The target is a helix-turn-helix transcriptional regulator from Methylobacterium: MTPAQCRAGRALIDLSVTDLASKVGLDVALVRDFENGLNDPPSGTIEALRSALMTGGVIFTDGDSAGVRLGHKNGDEGTRLGELNTENDR

The starting antibody Fv, numbered sequentially along its heavy (H:) and light (L:) chains, is: VH: QVQLQQSGPRLVRPSQTLSLTCAISGDSITASLVSWSWIRQSPSRGLEWLGRTFYFDRWLNDYAVSVKSRITVNPDTSRNQFTLQLNSVTPEDTALYYCARGLGIGGPGYFDYWGQGTLVTVSS VL: QSALTQPASVSGSPGQSITISCTGTSSDIGLANSVSWYQQHPDKAPKVLLYDVSKRPSGVSSRFSGSKSGNTASLTISGLQAEDQADYHCSSPSSNEVAVFGGGTKLTVL

Computed backbone of the complex, before any changes:
Amino acid sequence: MTPAQCRAGRALIDLSVTDLASKVGLDVALVRDFENGLNDPPSGTIEALRSALMTGGVIFTDGDSAGVRLGHKNGDEGTRLGELNTENDR
Amino acid sequence: QVQLQQSGPRLVRPSQTLSLTCAISGDSITASLVSWSWIRQSPSRGLEWLGRTFYFDRWLNDYAVSVKSRITVNPDTSRNQFTLQLNSVTPEDTALYYCARGLGIGGPGYFDYWGQGTLVTVSS
Amino acid sequence: QSALTQPASVSGSPGQSITISCTGTSSDIGLANSVSWYQQHPDKAPKVLLYDVSKRPSGVSSRFSGSKSGNTASLTISGLQAEDQADYHCSSPSSNEVAVFGGGTKLTVL
Repeated sequence: MTPAQCRAGRALIDLSVTDLASKVGLDVALVRDFENGLNDPPSGTIEALRSALMTGGVIFTDGDSAGVRLGHKNGDEGTRLGELNTENDR
Repeated sequence: QVQLQQSGPRLVRPSQTLSLTCAISGDSITASLVSWSWIRQSPSRGLEWLGRTFYFDRWLNDYAVSVKSRITVNPDTSRNQFTLQLNSVTPEDTALYYCARGLGIGGPGYFDYWGQGTLVTVSS
Repeated sequence: QSALTQPASVSGSPGQSITISCTGTSSDIGLANSVSWYQQHPDKAPKVLLYDVSKRPSGVSSRFSGSKSGNTASLTISGLQAEDQADYHCSSPSSNEVAVFGGGTKLTVL
């Protein structure tokens, strides 16, 4: 997960940096610095942030078409095409 | 009360693998927002964090840059324990090894429970 | 990676206050408010005294207090007692490590 994917994924599910940091038990400054490209956190820490976003409904796309999109929301809402901002031809 | 009990050999020859086990009682290895670390202590380098395993939707690992090519930390959920494997040891790996529980997964928060320590000597 | 810098030793008399410093960089101590302090008696495992700069776990005396300014954290022990004679270690996350430690400080109670 890149810093840009973290910022975009967090925005897709309306989480603040503080909310995301709390979900993974990380200091807010460390998440903020990661999103700004100012640190190089250990891989398990990055994967925990990614997993928290995935639990919130974010779907990651890696490789040449790297991005994020909104997947399933819990409850009665399904995926709406007009709300997806990431495109992978899958 | 959480207790961490260490076991493993105290003498390892150069080039071999150092293997230690930490058994957990009073908590689950899959407990939320905790991590399971190995930390060593030597007169020349003091306390040195080596690596951890933790459960966040799946088993994840973090390793110190200085040892990441040689270290593995594995959970064993059926025995409620975790292990350290440090490959290709040299005399510089001689240290007192601790396992510890850390609060918080993204930063240390702090290490609130420690094992009793195992002095490992790497020598011919 | 950079170790955090602590004085090698400090000393004080019973009833005095002493302060142990822990100096790092903007990539560790200056990065976050996640500094922790550990007391270690001879032949014992470290025991946490403070976390998040100044917070005490249950059971830790209010004689132990902590602060941070810029890249330097401080542990203060007030009302010094004979049992306070031990090694003291600071720790912080860094930009690329879960935890880095100071070199430790030996406190002697005179």

All structures and binding outcomes here are computer predictions, not measurements.

Design 1, H:Gly106Gln/H:Gly107Met, comes out behind the starting antibody in the prediction. These CDR-H3 glycines lie lightly against the target loop at Gly25 and Leu26, and the variant has no reliable pose. Two long side chains may crowd that spot or restrict the backbone.

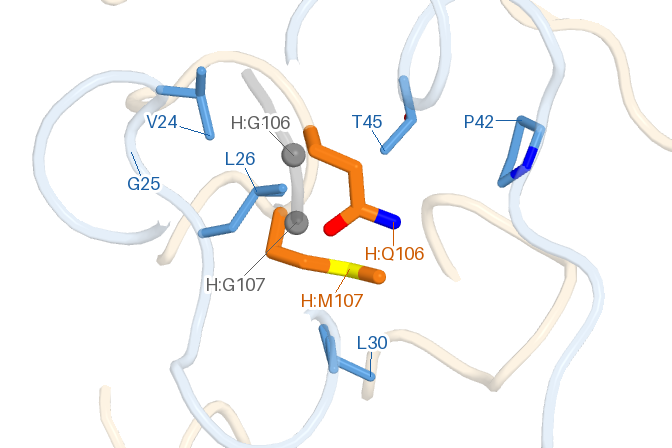
H:Gly106Gln/H:Gly107Met near target Val24, Gly25 and Leu26, with old side chains gray, new ones orange and target residues blue. Dashes in these pictures mark polar contacts in a single prediction; the text goes by what most predictions agree on, which may be fewer bonds.

With H:Leu33Ser/L:Asn96Ser, predicted affinity increases, making design 2 the best design so far. CDR-H1 gives up the leucine's packing against target Val24, while L:Ser96 in CDR-L3 grazes target Asp40 and Pro42 as the asparagine did. H:Asp57 also loses its hydrogen bond to target Thr55, so the contacts don't explain the gain.

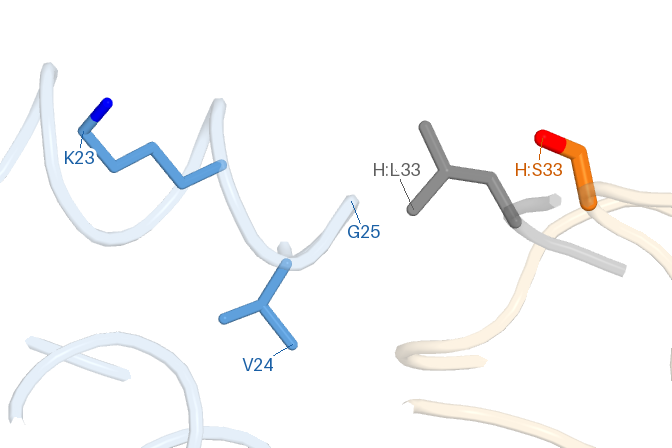
H:Leu33Ser beside target Lys23, Val24 and Gly25.

Design 3 adds H:Gly109Ile/L:Asp28Asn, and the predicted effect is negative. Neither position, in CDR-H3 and CDR-L1 respectively, holds a steady target contact before or after. However, L:Ser34 loses its hydrogen bond to target Asp27, which suggests an indirect shift in the loops.

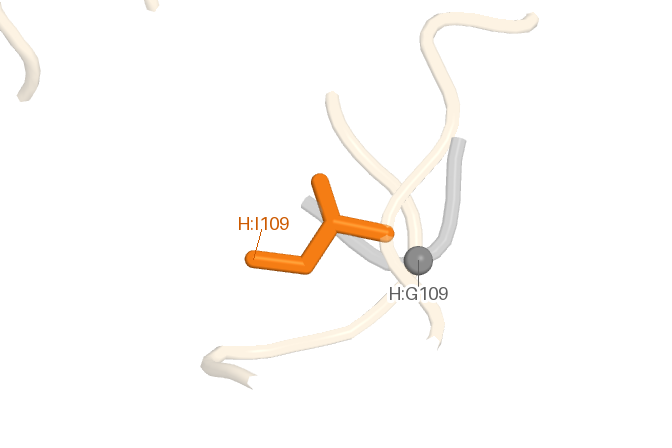
H:Gly109Ile, with no target residue close enough to draw.

H:Phe54His/L:Ser34Asn, design 4, is predicted to be very harmful. The CDR-H2 phenylalanine rests on target Gly44 and the CDR-L1 serine hydrogen-bonds to target Asp27, but the variant cannot be placed with confidence. Glycine exposes a flat patch of helix that may prefer a nonpolar ring, and asparagine may be too long to reproduce the serine's bond.

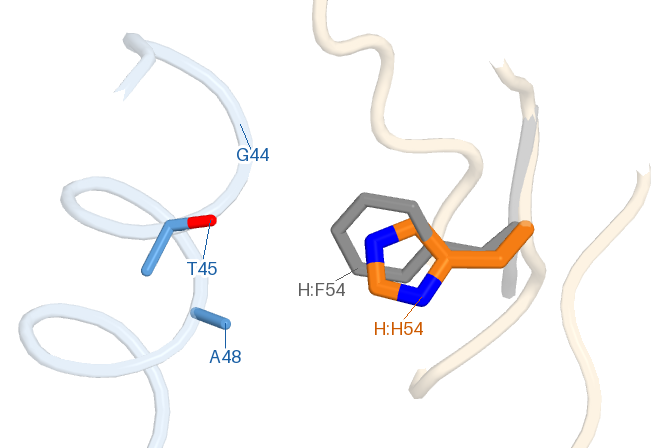
H:Phe54His laid onto the earlier pose, near target Gly44, Thr45 and Ala48.

Design 5, H:Leu60Ile/L:Leu31Phe, falls far behind in the prediction. H:Leu60 in CDR-H2 sits against target Glu47 and Ala48, while L:Leu31 in CDR-L1 only brushes target Ala29 and Asp33. No dependable pose emerges. Isoleucine branches closer to the backbone and may fit the helix poorly, though the phenylalanine could also be responsible.

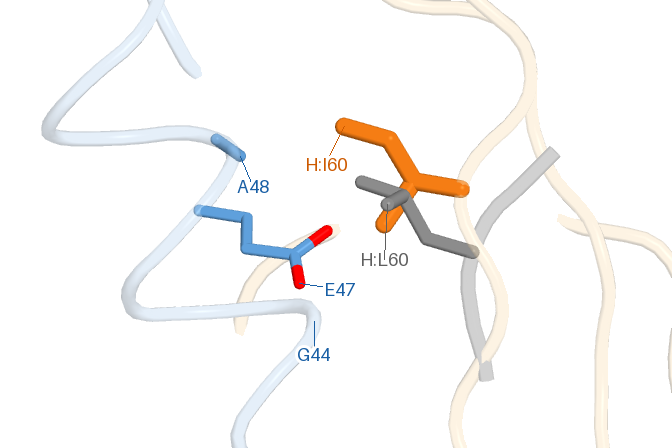
H:Leu60Ile beside target Gly44, Glu47 and Ala48.

For design 6, H:Gly106Thr/L:Ser95Trp/L:Val98Leu, predicted affinity decreases. The threonine gains a backbone hydrogen bond with target Gly25 and packing against Leu26. In CDR-L3, tryptophan keeps the serine's contacts with target Asn39 and Asp40 and adds packing on the latter, while position 98 still skims target Pro42. Losing the bond from L:Ser34 to target Asp27 may outweigh these gains.

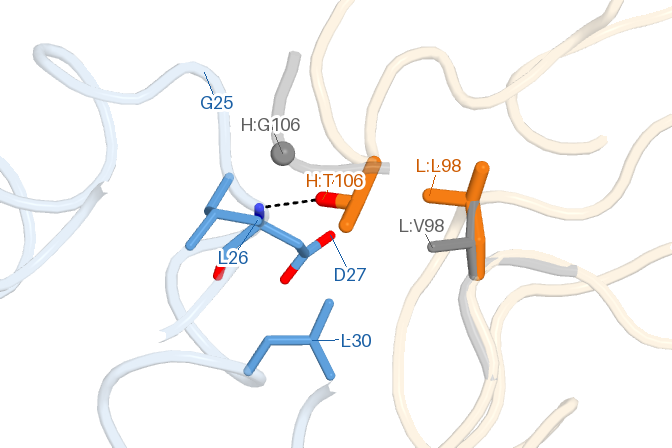
H:Gly106Thr/L:Val98Leu with target Gly25, Leu26, Asp27 and Leu30, the old binder laid onto the new pose.

Design 7, H:Asn61Ser/L:Ser95Asn, has a strongly negative predicted effect. H:Asn61 in CDR-H2 and L:Ser95 form main-chain hydrogen bonds with target Gly44 and Asp40 respectively, and the variant's placement is uncertain. Such bonds need no particular side chain, so the cost may lie in loop shape.

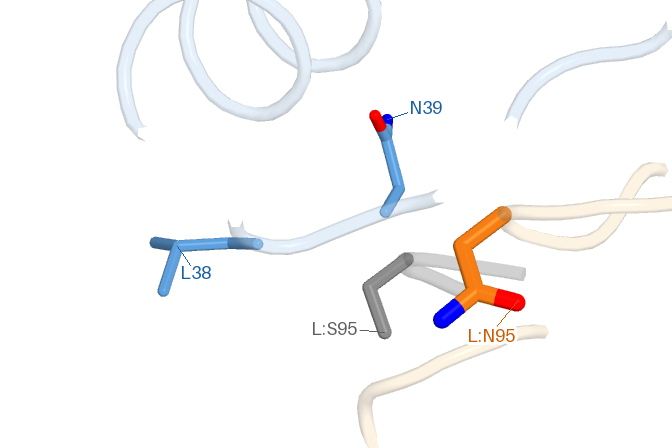
L:Ser95Asn near target Leu38 and Asn39.

With H:Ala31Ser/H:Gly102Lys/L:Asp28Asn, design 8 comes out far ahead in the prediction and becomes the best design so far. None of these positions, in CDR-H1, CDR-H3 and CDR-L1, steadily touches the target before or after. The more positive charge might complement the site's acidic residues, or the loops might settle differently. L:Asp28Asn also appeared in design 3, and no single substitution can take the credit.

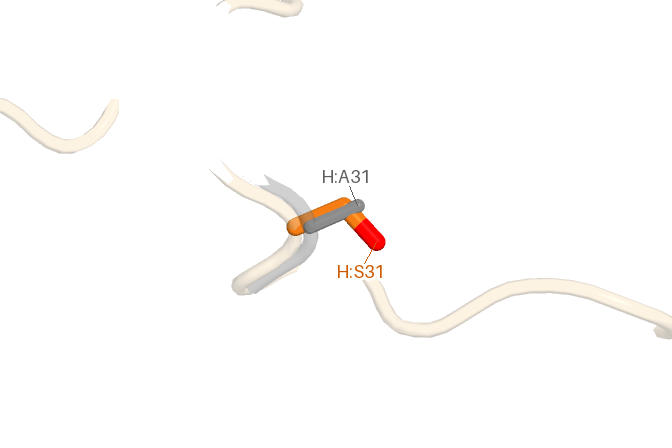
H:Ala31Ser, the old binder laid onto the new pose, with no target residue in range.

Design 9, H:Asn61Thr/H:Gly106Glu, is predicted to be very harmful. In design 8, both original residues bond backbone to backbone, with target Gly44 and Gly25 respectively, whereas the variant finds no convincing pose. Threonine may distort CDR-H2, and glutamate brings bulk and negative charge toward the loop carrying target Asp27.

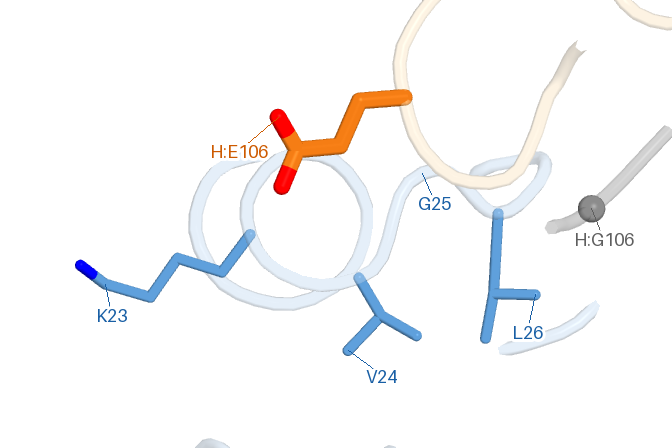
H:Gly106Glu laid onto the earlier pose, near target Val24, Gly25 and Leu26.

H:Asn61Tyr/H:Pro108Trp sharply decreases predicted affinity in design 10. Tyrosine keeps the backbone bond to target Gly44. Where the CDR-H3 proline only grazed the target, tryptophan packs against Asp27 and gains a backbone hydrogen bond to it. L:Leu31 loses the packing it had on target Ala29, which hardly explains so large a drop; proline's rigidity may matter.

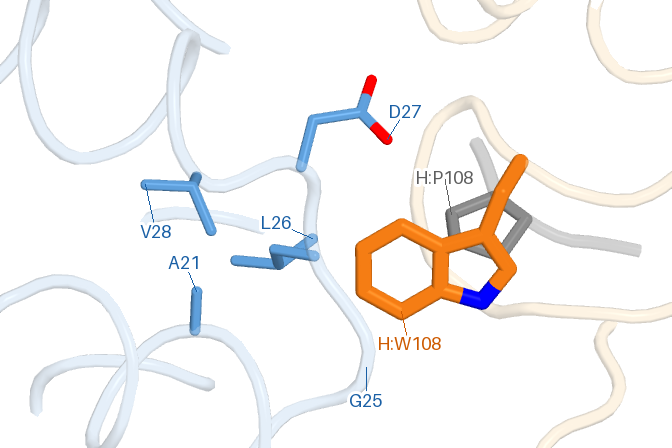
H:Pro108Trp beside target Gly25, Leu26 and Asp27.

Design 11, H:Phe56Tyr/H:Leu60Gln/L:Leu31Asp, lands far behind in the prediction. H:Phe56 in CDR-H2 normally nestles among target Val24, Ala48, Ser51 and Ala52, and the leucines cover target Glu47, Ala48 and Ala29. The variant has no trustworthy pose, perhaps because more polar side chains suit these largely nonpolar contacts poorly.

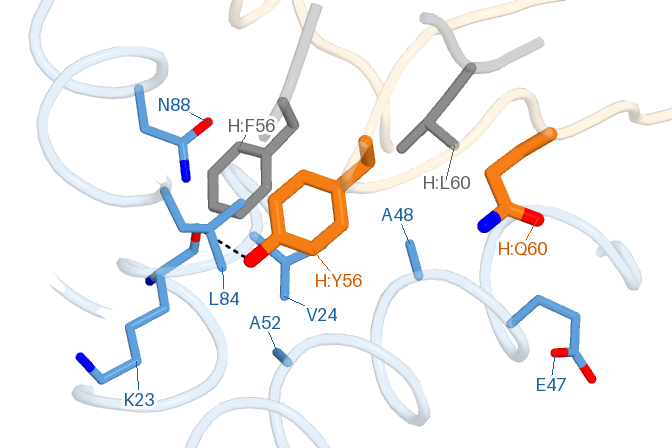
H:Phe56Tyr/H:Leu60Gln near target Val24, Glu47, Ala48 and Ala52.

Design 12, H:Phe56Tyr/H:Arg58Leu/H:Gly107Arg, is predicted to be harmless but no real help, so design 8 stays. Tyrosine retains the ring's packing and hydrogen-bonds to the backbone of target Lys23, which points suspicion at the leucine substitutions in design 11. H:Leu58 in CDR-H2 forfeits a salt bridge with target Glu47. Meanwhile H:Arg107 gains one with target Asp27, plus packing on Leu26 and Asp27 and a backbone bond with Gly25. The gains and loss may cancel.

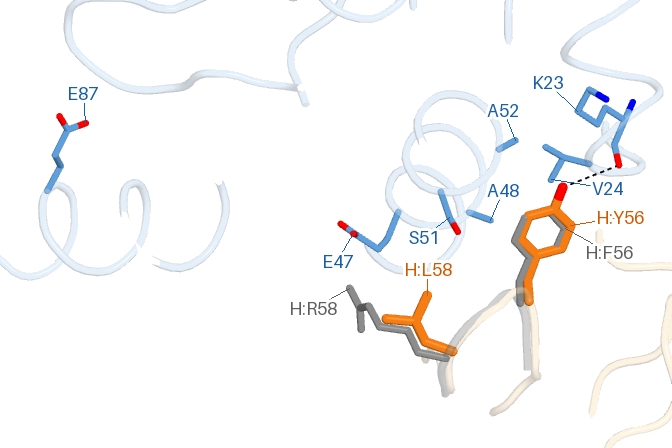
H:Phe56Tyr/H:Arg58Leu near target Lys23, Val24, Glu47 and Ser51.

For H:Asp57Thr/H:Leu60Lys, design 13, the predicted effect is strongly negative. The original CDR-H2 pair lies along a target helix, aspartate on Ser51 and leucine on Glu47 and Ala48. Lysine could in principle pair with that glutamate, but no reliable pose results, hinting that shape matters more than charge here.

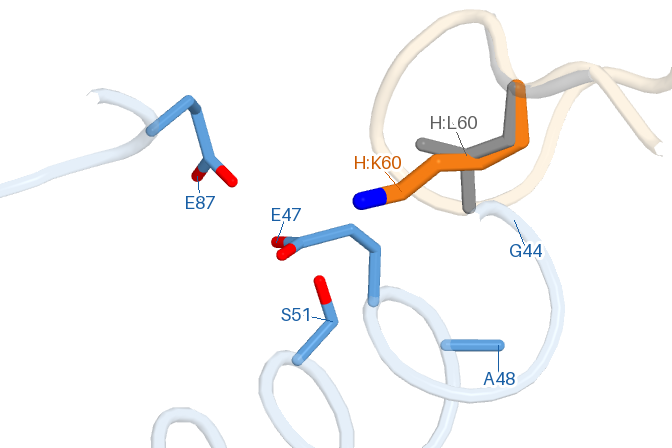
H:Leu60Lys laid onto the earlier pose, near target Glu47, Ala48 and Ser51.

Design 14 carries H:Asn61Tyr/H:Ile105Trp/L:Ala32Lys, and predicted affinity decreases steeply. Beforehand, H:Asn61 bonds to target Gly44, H:Ile105 in CDR-H3 skims target Val24 and Gly25, and L:Ala32 in CDR-L1 sits against target Asp27. Afterward the pose is uncertain, possibly because the larger side chains lack room.

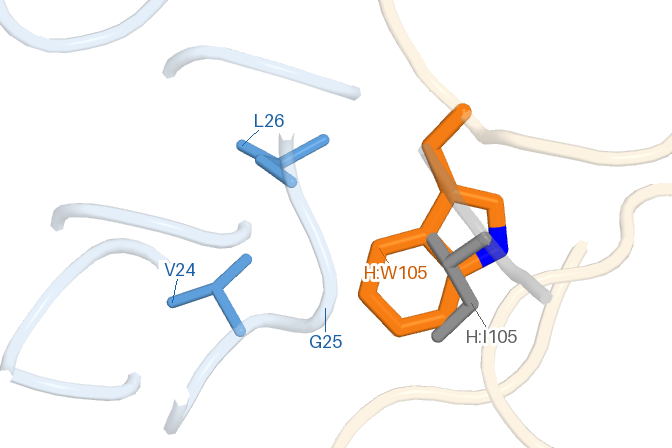
H:Ile105Trp beside target Val24, Gly25 and Leu26.

H:Leu60Asp/L:Ser94Tyr puts design 15 far behind in the prediction, without a credible pose. Aspartate would replace the leucine's packing with a negative charge beside target Glu47, a likely repulsion. Tyrosine also adds bulk in CDR-L3, where serine just reached target Leu30.

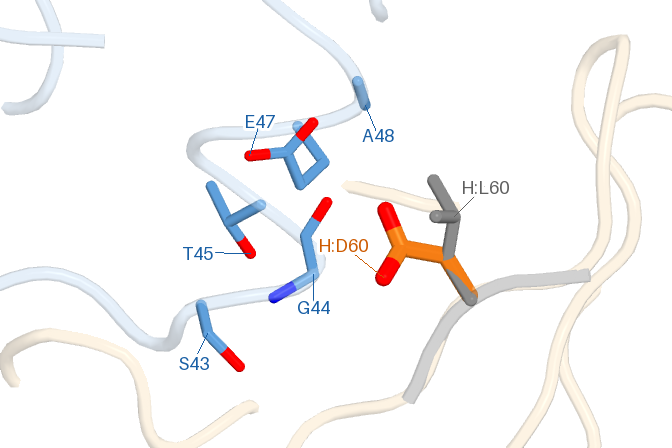
H:Leu60Asp laid onto the earlier pose, near target Gly44, Glu47 and Ala48.

Design 16, H:Leu60Val/H:Pro108Phe, is predicted to be very harmful, and its binding mode is unresolved. Valine may be too short to cover target Glu47 and Ala48. As in design 10, an aromatic ring also replaces the proline that may shape CDR-H3 alongside target Gly25 to Asp27.

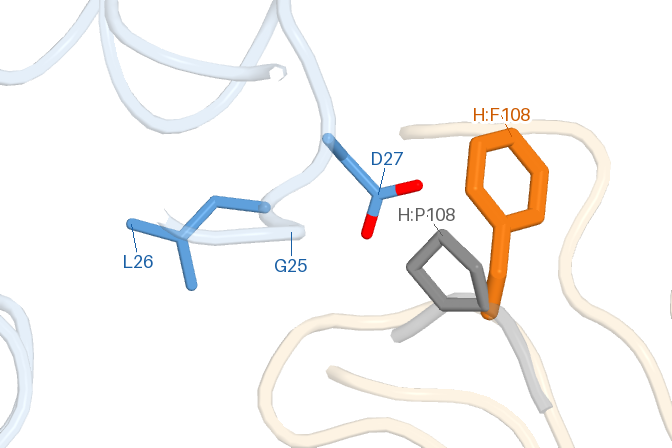
H:Pro108Phe laid onto the earlier pose, near target Gly25, Leu26 and Asp27.

Design 17, H:Gly107Lys/L:Ala32Ser, is predicted to be helpful and becomes the best design so far. Where glycine made only glancing contact, lysine forms a backbone hydrogen bond with target Gly25 and lies across Leu26 and Asp27. Serine keeps the alanine's packing on target Asp27. A long, positive side chain plausibly suits this acidic loop, although no salt bridge appears and the serine may contribute.

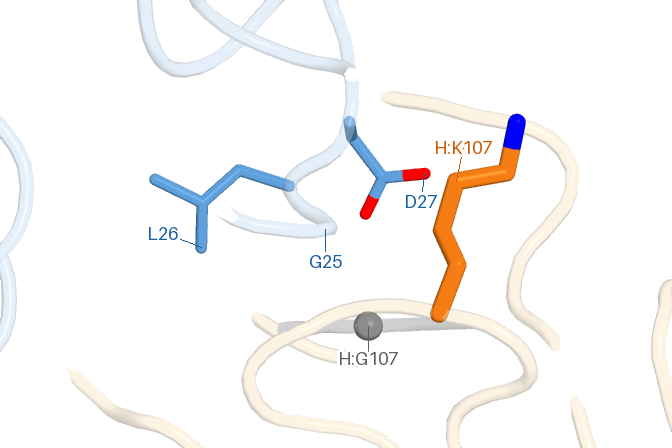
H:Gly107Lys beside target Gly25, Leu26 and Asp27.

With H:Phe56Ser/H:Leu60Ile/L:Ser94Thr, design 18 shows a large decrease in predicted affinity and cannot be placed reliably. Serine probably cannot fill the ring's space between target Val24 and Ala52. The leucine on target Glu47 and Ala48 and the serine near target Leu30 change too, so the cause is not isolated.

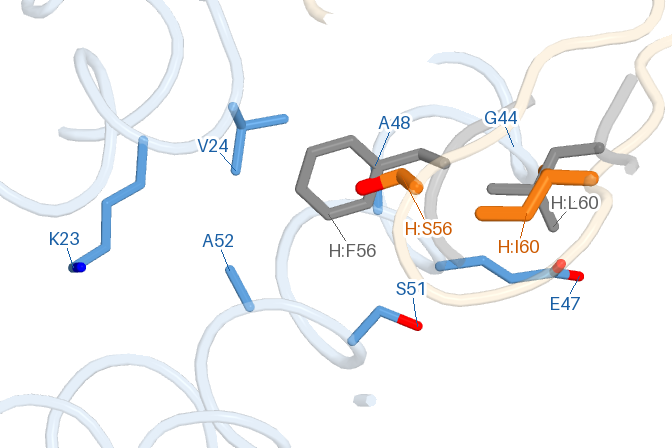
H:Phe56Ser/H:Leu60Ile near target Val24, Glu47, Ala48 and Ala52.

The overall best is design 17, far ahead of the start in the prediction and with a confidently modelled interface. It carries H:Ala31Ser/H:Leu33Ser/H:Gly102Lys/H:Gly107Lys and L:Asp28Asn/L:Ala32Ser/L:Asn96Ser: VH: QVQLQQSGPRLVRPSQTLSLTCAISGDSITSSSVSWSWIRQSPSRGLEWLGRTFYFDRWLNDYAVSVKSRITVNPDTSRNQFTLQLNSVTPEDTALYYCARKLGIGKPGYFDYWGQGTLVTVSS VL: QSALTQPASVSGSPGQSITISCTGTSSNIGLSNSVSWYQQHPDKAPKVLLYDVSKRPSGVSSRFSGSKSGNTASLTISGLQAEDQADYHCSSPSSSEVAVFGGGTKLTVL

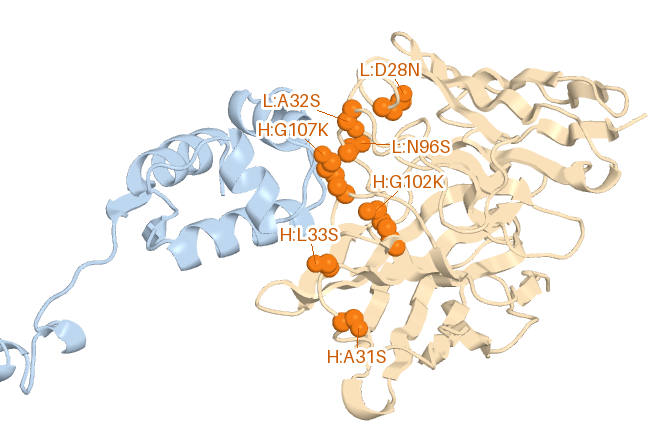
The whole final complex, target pale blue and binder pale orange, with side chains that differ from the start as orange spheres.

Against this target, the predictions favor nonpolar packing on the helix running through Gly44 to Ala52: phenylalanine at H:54, an aromatic ring at H:56 and leucine at H:60. Polar contacts surround that patch, from H:Asp57 to target Ser51, H:Arg58 to Glu47, the H:Asn61 backbone to Gly44, and framework H:Asp62 to Gly44 and Thr45.

At the target's Gly25 to Asp27 loop, they favor H:Gly106 and H:Pro108 flanking a long, positive side chain at H:107, with a small residue at L:32 and the L:Ser34 hydrogen bond intact. More positive charge outside the direct contacts may help too.

They argue against acidic side chains near target Asp27 or Glu47, new aromatic bulk in CDR-H3, and replacing H:Leu60 or H:Asn61. Every design altering either of those two falls far behind in the prediction, though always with other substitutions alongside.